# Substitutions in a minibinder against SlyA

The target was the transcriptional regulator SlyA from Methanobacteriaceae.

Target sequence: MEEKKLGFLIANLFNDYTNYMNSYLKEMDLTLSQTRVLLVLALNNGVSIDYLAEKANIGKSSVTKSVKILEKKGFLTKEIDPEDNRRKIVKITKKGKEIQKAALQINNEIEESIISKIGENEIKTLKEQLITLDELIKN

Starting binder sequence: SLEEALERIDSAKSEEELHAAVKPAKAYLAANVGDDDDSEDIARIFIIYARVTKRLHRIREEQQ

The predicted pose of the binder on its target:
């Protein structure tokens, strides 16, 4: 079997994991990107689109689309920043918090399932290696 | 009712049965949870969707 390059493996894994998670999240009419936006807001409410793009680590255009969809669903609101009338801040609603908790729960259950199939020590090592690689690449 | 919706979700043995249970559960949420409702009513969103996705995961695990 031909050894695949690291970048190819990362790209394929990202796509496969995203599709896998989306297959569960679609039952609550969400995507993985949308749950990442809600998670950032649940931890840091009242933030800019730029902040969301940075902390969720997704493109600004994807964040803008997600914010529009989530606002229409009643999971977040956009408001004029009371400290700077030229910008808007995004806030999570009570409904948004509840759906985000459901998304977090299925994410945790899936992680536990992966750990049980692969092994706790193997996954711990994998996480450490992925963190190391990410730190090397982004800096 | 909420309890009836949850019982159908918990009893689903296939993705098809689960999907059939989820549709009325979504209708229940739409009819009974508004944008400005109390936190107790809004918590039904978590209760239902957490149960749905947990059941889906169990069904898929059993098929493997």

All structures and binding outcomes here were predicted by computer, and none was measured.

## Step 1: Lys26Tyr/Asp35Lys/Phe46Asn

In the starting binder, Lys26 hydrogen-bonded to the backbone of target Glu27 and formed a salt bridge with target Asp29. Binder Asp35 paired with target Lys95, while Phe46 lay against target Glu98, Lys101, Ala102 and Gln105.

With these substitutions, predicted binding moved sharply downward. No reliable bound arrangement emerged, so new contacts could not be read. Removing two salt bridges and an aromatic contact together may have been too costly.

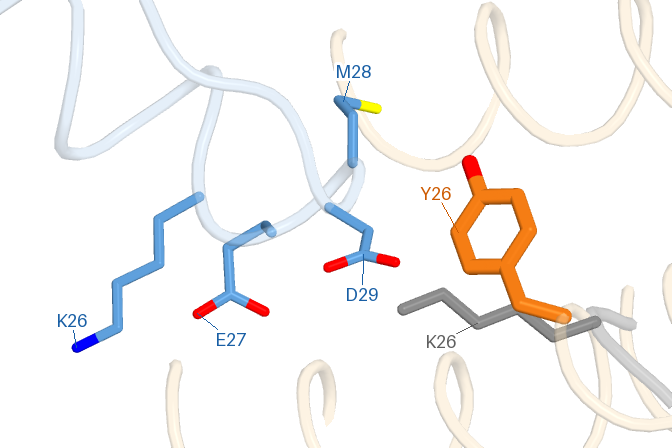
Lys26Tyr is shown with the old side chain gray, the new one orange, and target Lys26, Glu27, Met28 and Asp29 blue. The close-ups each come from a single predicted structure, whose polar contacts are dashed; only those that persist from model to model count as bonds in the text.

## Step 2: Ile45Leu/Leu56Asp

On the binder's third helix, Ile45 touched target Lys95, Glu98 and Ile99, and Leu56 rested on target Tyr24.

Once both were replaced, the design became a much weaker binder in the prediction, and its placement was uncertain. Aspartate is a poor partner for an aromatic face, although the reshaped side chain at 45 could also have mattered.

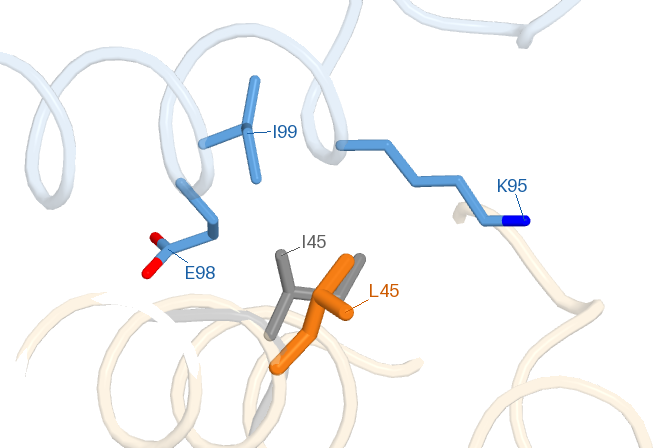
Ile45Leu is overlaid on the earlier design's pose, beside target Lys95, Glu98 and Ile99.

## Step 3: Lys26Ala/Val33Thr

Binder Lys26 engaged target Glu27 and Asp29, and the backbone of loop residue Val33 hydrogen-bonded to target Lys95.

The thing to know about this pair is that it greatly weakened the modelled interaction, leaving no trustworthy pose. Alanine cannot reproduce lysine's polar contacts, a plausible cause that could not be separated from the loop change.

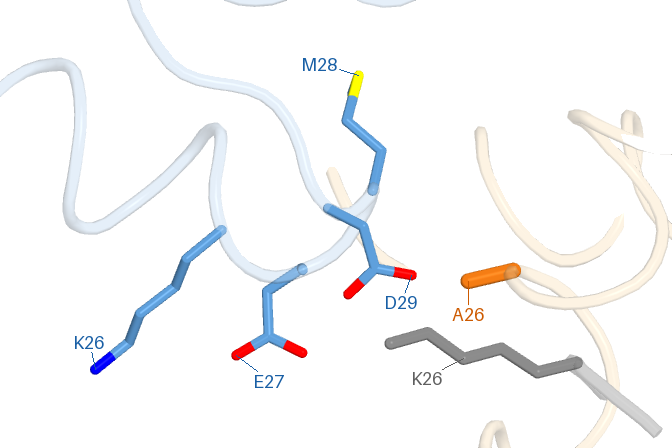
Lys26Ala is superimposed on the earlier pose, near target Lys26, Glu27, Met28 and Asp29.

## Step 4: Val33Pro/Lys54Pro

Prolines replaced binder Val33, whose backbone bonded to target Lys95, and Lys54, which leaned on target Glu109.

The direction of computed binding was steeply downward, and the complex could not be placed confidently. Proline lacks the backbone hydrogen a helix needs, so at 54 it may have distorted the third helix.

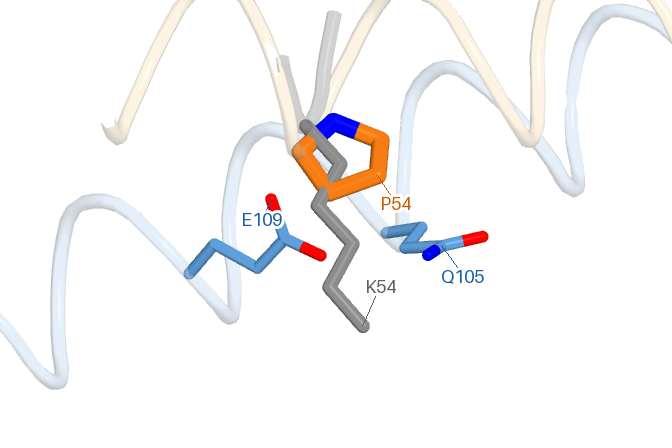
Lys54Pro appears with target Gln105 and Glu109.

## Step 5: His19Arg/Asp35Gln/Tyr49Ile

Binder His19 only grazed target Glu27, Asp35 paired with target Lys95, and Tyr49 covered target Glu27, Met28 and Ile99.

Once these substitutions were in, the design was predicted to bind far more weakly. No dependable contacts were available, but isoleucine may have been too short to fill in for the ring at 49.

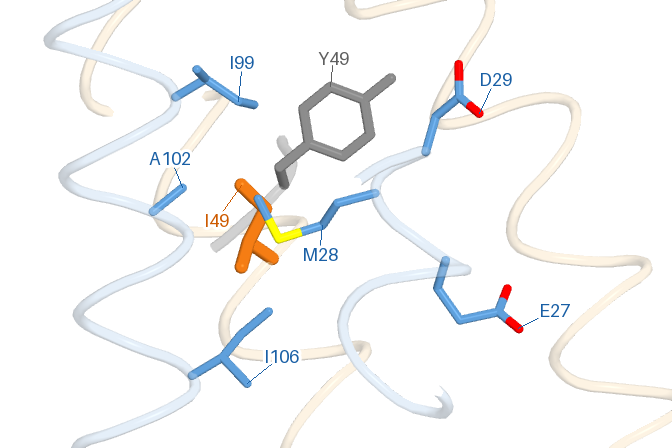
Tyr49Ile is drawn among target Glu27, Met28, Asp29, Ile99, Ala102 and Ile106.

## Step 6: Ile45His/Phe46Tyr/Leu56Val

Binder Ile45 and Phe46 sat along the target helix between Lys95 and Gln105, while Leu56 met target Tyr24.

Together, the changes severely weakened the predicted interaction, and the binder's position was unresolved. A polar histidine near target Ile99 or a shorter side chain at 56 might have spoiled hydrophobic packing.

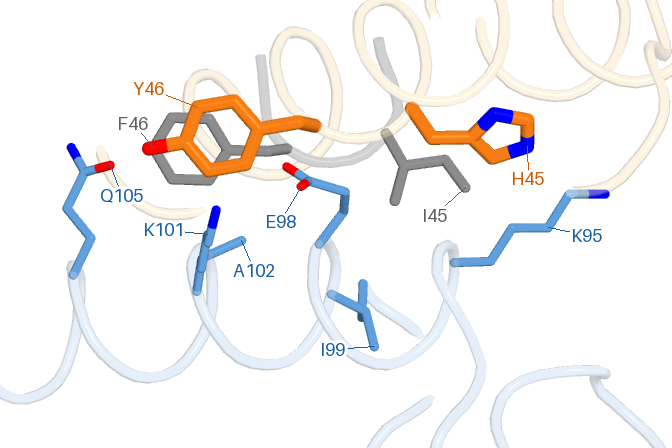
Phe46Tyr and Ile45His are shown with target Lys95, Glu98, Ile99, Lys101, Ala102 and Gln105.

## Step 7: Asp35Pro/Ile42Ala

Binder Asp35 made the loop's salt bridge to target Lys95, and Ile42 pressed against target Lys94, Lys95 and Glu98.

Predicted binding moved upward, and this variant replaced the starting design as the current lead. Pro35 only brushed target Lys95, while Ala42 still met both lysines. Elsewhere, binder Val33 gained packing against target Lys95, Gly34 a backbone hydrogen bond to it, and Asp37 contact with target Thr93. A stiffer loop and a smaller side chain at 42 may have let this region settle closer, though neither change was tested alone.

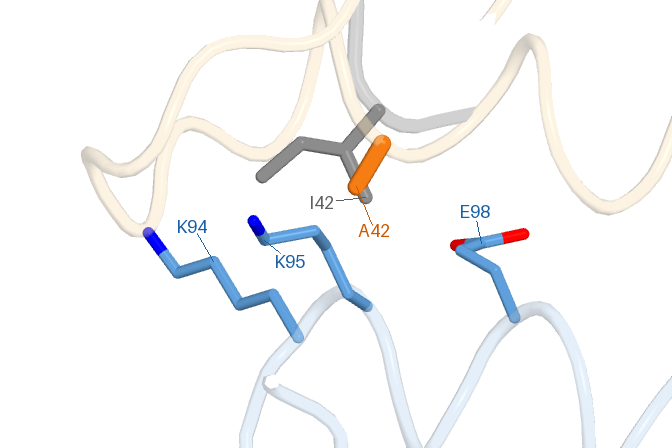
Ile42Ala appears beside target Lys94, Lys95 and Glu98.

## Step 8: His19Asn/Val33Lys

In the current lead, His19 hydrogen-bonded to target Glu27, and Val33 lay against target Lys95.

Once both were substituted, the design became a far weaker predicted binder, with no credible pose. A new positive charge near target Lys95 may have been repelled, and the histidine's bond may have been lost.

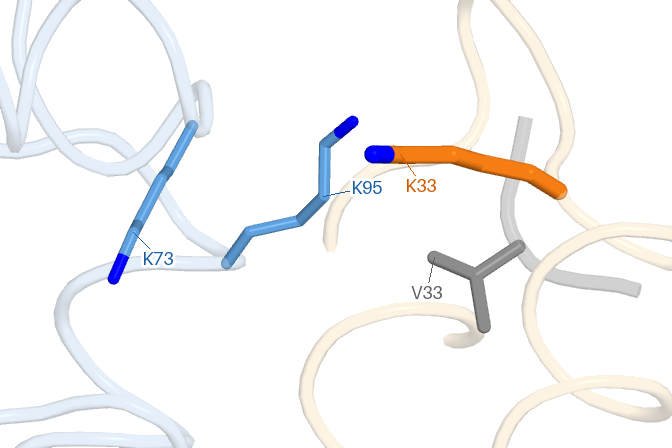
Val33Lys is overlaid on the earlier pose, with target Lys73 and Lys95.

## Step 9: Ala43Lys/Lys54His/Glu62Ala

Binder Ala43 hardly reached target Glu98, Lys54 rested on target Glu109, and Glu62 had no consistent target partner.

The point about this trio is that it strengthened the modelled interaction, so all three joined the current lead. His54 kept the packing on target Glu109 and added a hydrogen bond to it. Lys43 stayed marginal, Ala62 made no steady contact, and binder Ser39 lost touch with target Lys94. The new bond offered the most visible explanation, but the other substitutions could have contributed.

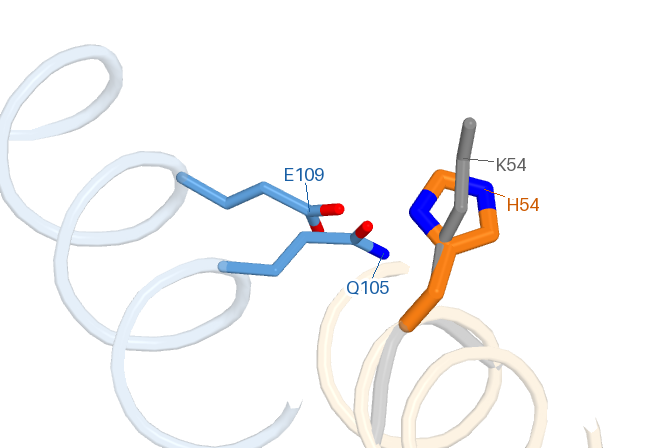
Lys54His is drawn with target Gln105 and Glu109.

## Step 10: Tyr49Phe/Arg60Asn

Binder Tyr49 contacted target Glu27, Met28 and Ile99, while Arg60 hydrogen-bonded to target Ser23 and lay on target Tyr24.

Computed binding went sharply down. Phe49 retained target Met28 and Ile99 but lost Glu27, and Asn60 made only a hydrogen bond to target Tyr24. Binder Thr53 also left target Met28. Thinner packing along this target helix was a likely cause, and either substitution could have been responsible.

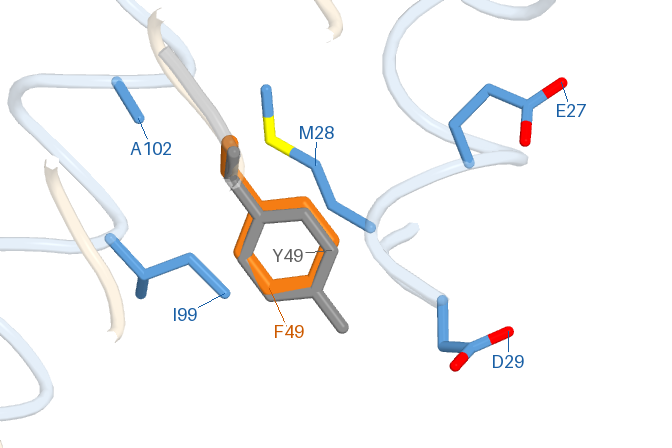
Tyr49Phe is shown near target Glu27, Met28, Asp29, Ile99 and Ala102.

## Step 11: Phe46Asp/Thr53Ile

Binder Phe46 covered target Glu98, Lys101 and Ala102, and Thr53 touched target Met28 and Ile106.

With both replaced, the design was expected to bind much more weakly. Asp46 packed only against target Lys101 and sat near the negative Glu98. Ile53 kept target Ile106 but traded Met28 for Tyr24 and Glu27. The binder's loop also exchanged the contacts gained in step 7 for others. Charge repulsion and loss of the ring probably hurt, perhaps alongside the extra bulk at 53.

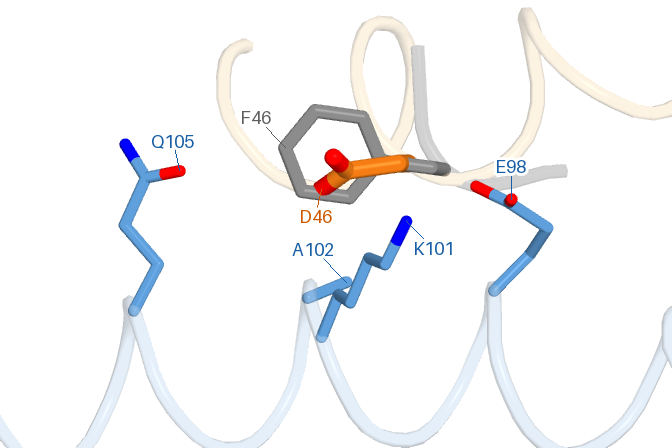
Phe46Asp appears with target Glu98, Lys101, Ala102 and Gln105.

## Step 12: Gly34Glu/Tyr49Val/Glu61Phe

Binder Gly34 bonded through its backbone to target Lys95, Tyr49 spanned target Glu27, Met28 and Ile99, and Glu61 formed a salt bridge with target Lys117.

This combination greatly weakened the predicted interaction. Glu34 kept the backbone bond, Val49 swapped target Glu27 for Ala102, and Phe61 lay against target Ser113 and Lys117. Binder Lys26, Leu29 and Asn32 gained contacts, while Val33 and Asp37 lost some. Those gains apparently could not repay losses that included the ring and the salt bridge.

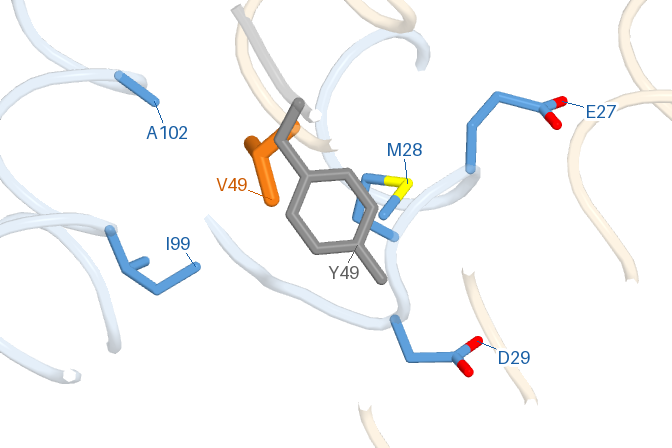
Tyr49Val is drawn beside target Glu27, Met28, Asp29, Ile99 and Ala102.

## Step 13: Tyr49Asn/His54Arg/Glu61Arg

Binder Tyr49 occupied the patch around target Met28, His54 bonded to target Glu109, and Glu61 paired with target Lys117.

Modelled binding fell steeply, and no convincing complex remained. Asparagine offers little nonpolar surface, and the charge reversal at 61 may have turned attraction to target Lys117 into repulsion.

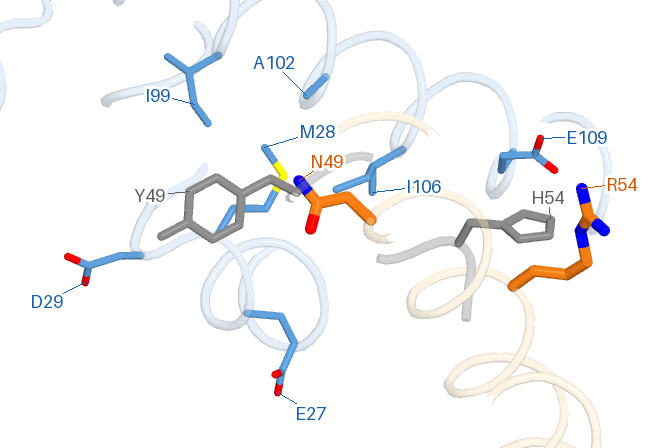
Tyr49Asn and His54Arg appear with target Glu27, Met28, Asp29, Ile99, Ala102, Ile106 and Glu109.

## Step 14: Ala50Val/Arg60Leu

Binder Ala50 skimmed target Ala102 and Gln105, while Arg60 engaged target Ser23 and Tyr24.

Once these were changed, the design became a much weaker binder in the prediction. Val50 packed against target Ala102 and Gln105, and Leu60 kept target Tyr24 but lost the bond to Ser23. Binder Glu61 also lost its salt bridge. The missing polar contacts may have outweighed the added packing.

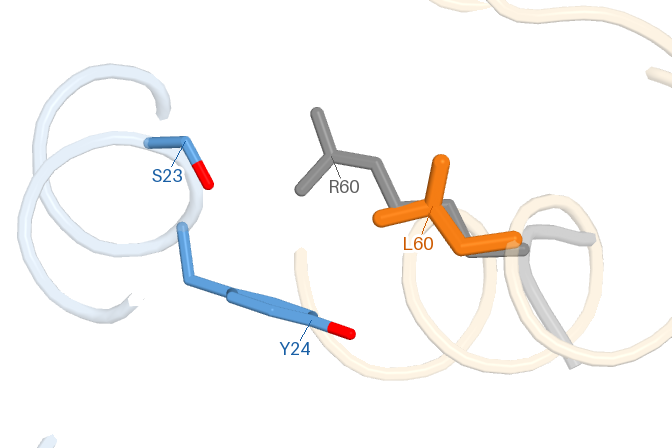
Arg60Leu is shown with target Ser23 and Tyr24.

## Step 15: Val52Lys/Leu56Lys

Binder Val52 rested against target Glu27, and Leu56 against target Tyr24.

The two lysines greatly weakened the computed interaction and left the pose uncertain. Although Lys52 could in principle pair with target Glu27, this stretch probably needed nonpolar surface, consistent with the aspartate at 56 in step 2.

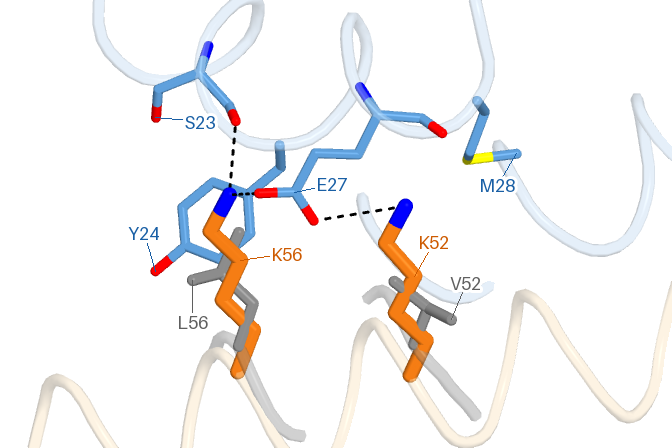
Leu56Lys and Val52Lys are drawn near target Ser23, Tyr24, Glu27 and Met28.

## Step 16: Phe46Tyr/Val52Ile

Binder Phe46 lay on target Glu98, Lys101 and Ala102, and Val52 on target Glu27.

Predicted binding showed no clear movement, and the current lead was kept. Both new residues preserved the old contacts, Tyr46 added a hydrogen bond to target Gln105, and binder Ala50 gained packing on target Ala102. Similar side chains seemed tolerated, suggesting that the drop in step 6 owed more to positions 45 or 56.

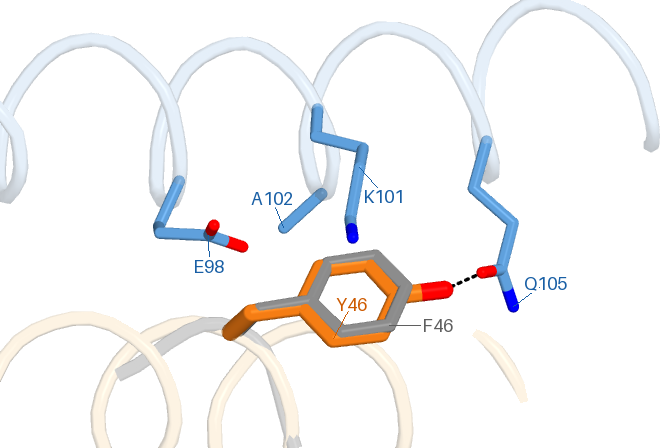
Phe46Tyr appears beside target Glu98, Lys101, Ala102 and Gln105.

## What the predictions favored

The best design came from step 9. It carried Asp35Pro/Ile42Ala/Ala43Lys/Lys54His/Glu62Ala and was predicted to bind far better than the start.

Final binder sequence: SLEEALERIDSAKSEEELHAAVKPAKAYLAANVGPDDDSEDAKRIFIIYARVTHRLHRIREAQQ

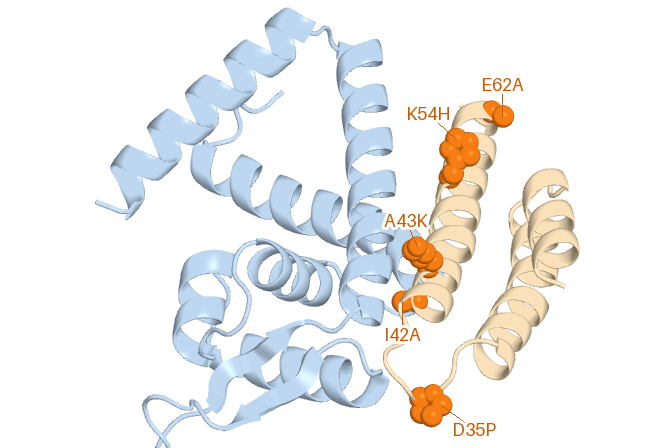
The whole final complex is shown with the target pale blue, the binder pale orange, and side chains that differ from the start as orange spheres.

Because substitutions always came in groups, preferences at single positions remained inferences. The binder's third helix carried most of the interface. There the predictions favored an aromatic ring at 46, tyrosine at 49, and nonpolar side chains at 45, 52 and 56. Binder Thr53 and His57 completed the packing around target Tyr24, Met28, Ile106 and Ile110.

Around that core, they favored matched polar partners: binder His19 with target Glu27, Lys26 with target Asp29, His54 with target Glu109, Arg60 with target Ser23, and Glu61 with target Lys117. Near target Lys94 and Lys95, they preferred proline at 35 together with alanine at 42, with Val33 retained.

They disfavored combinations that put charges at 46, 52 or 56, replaced Tyr49, placed proline within the third helix, or removed the polar contacts at 26, 60 and 61.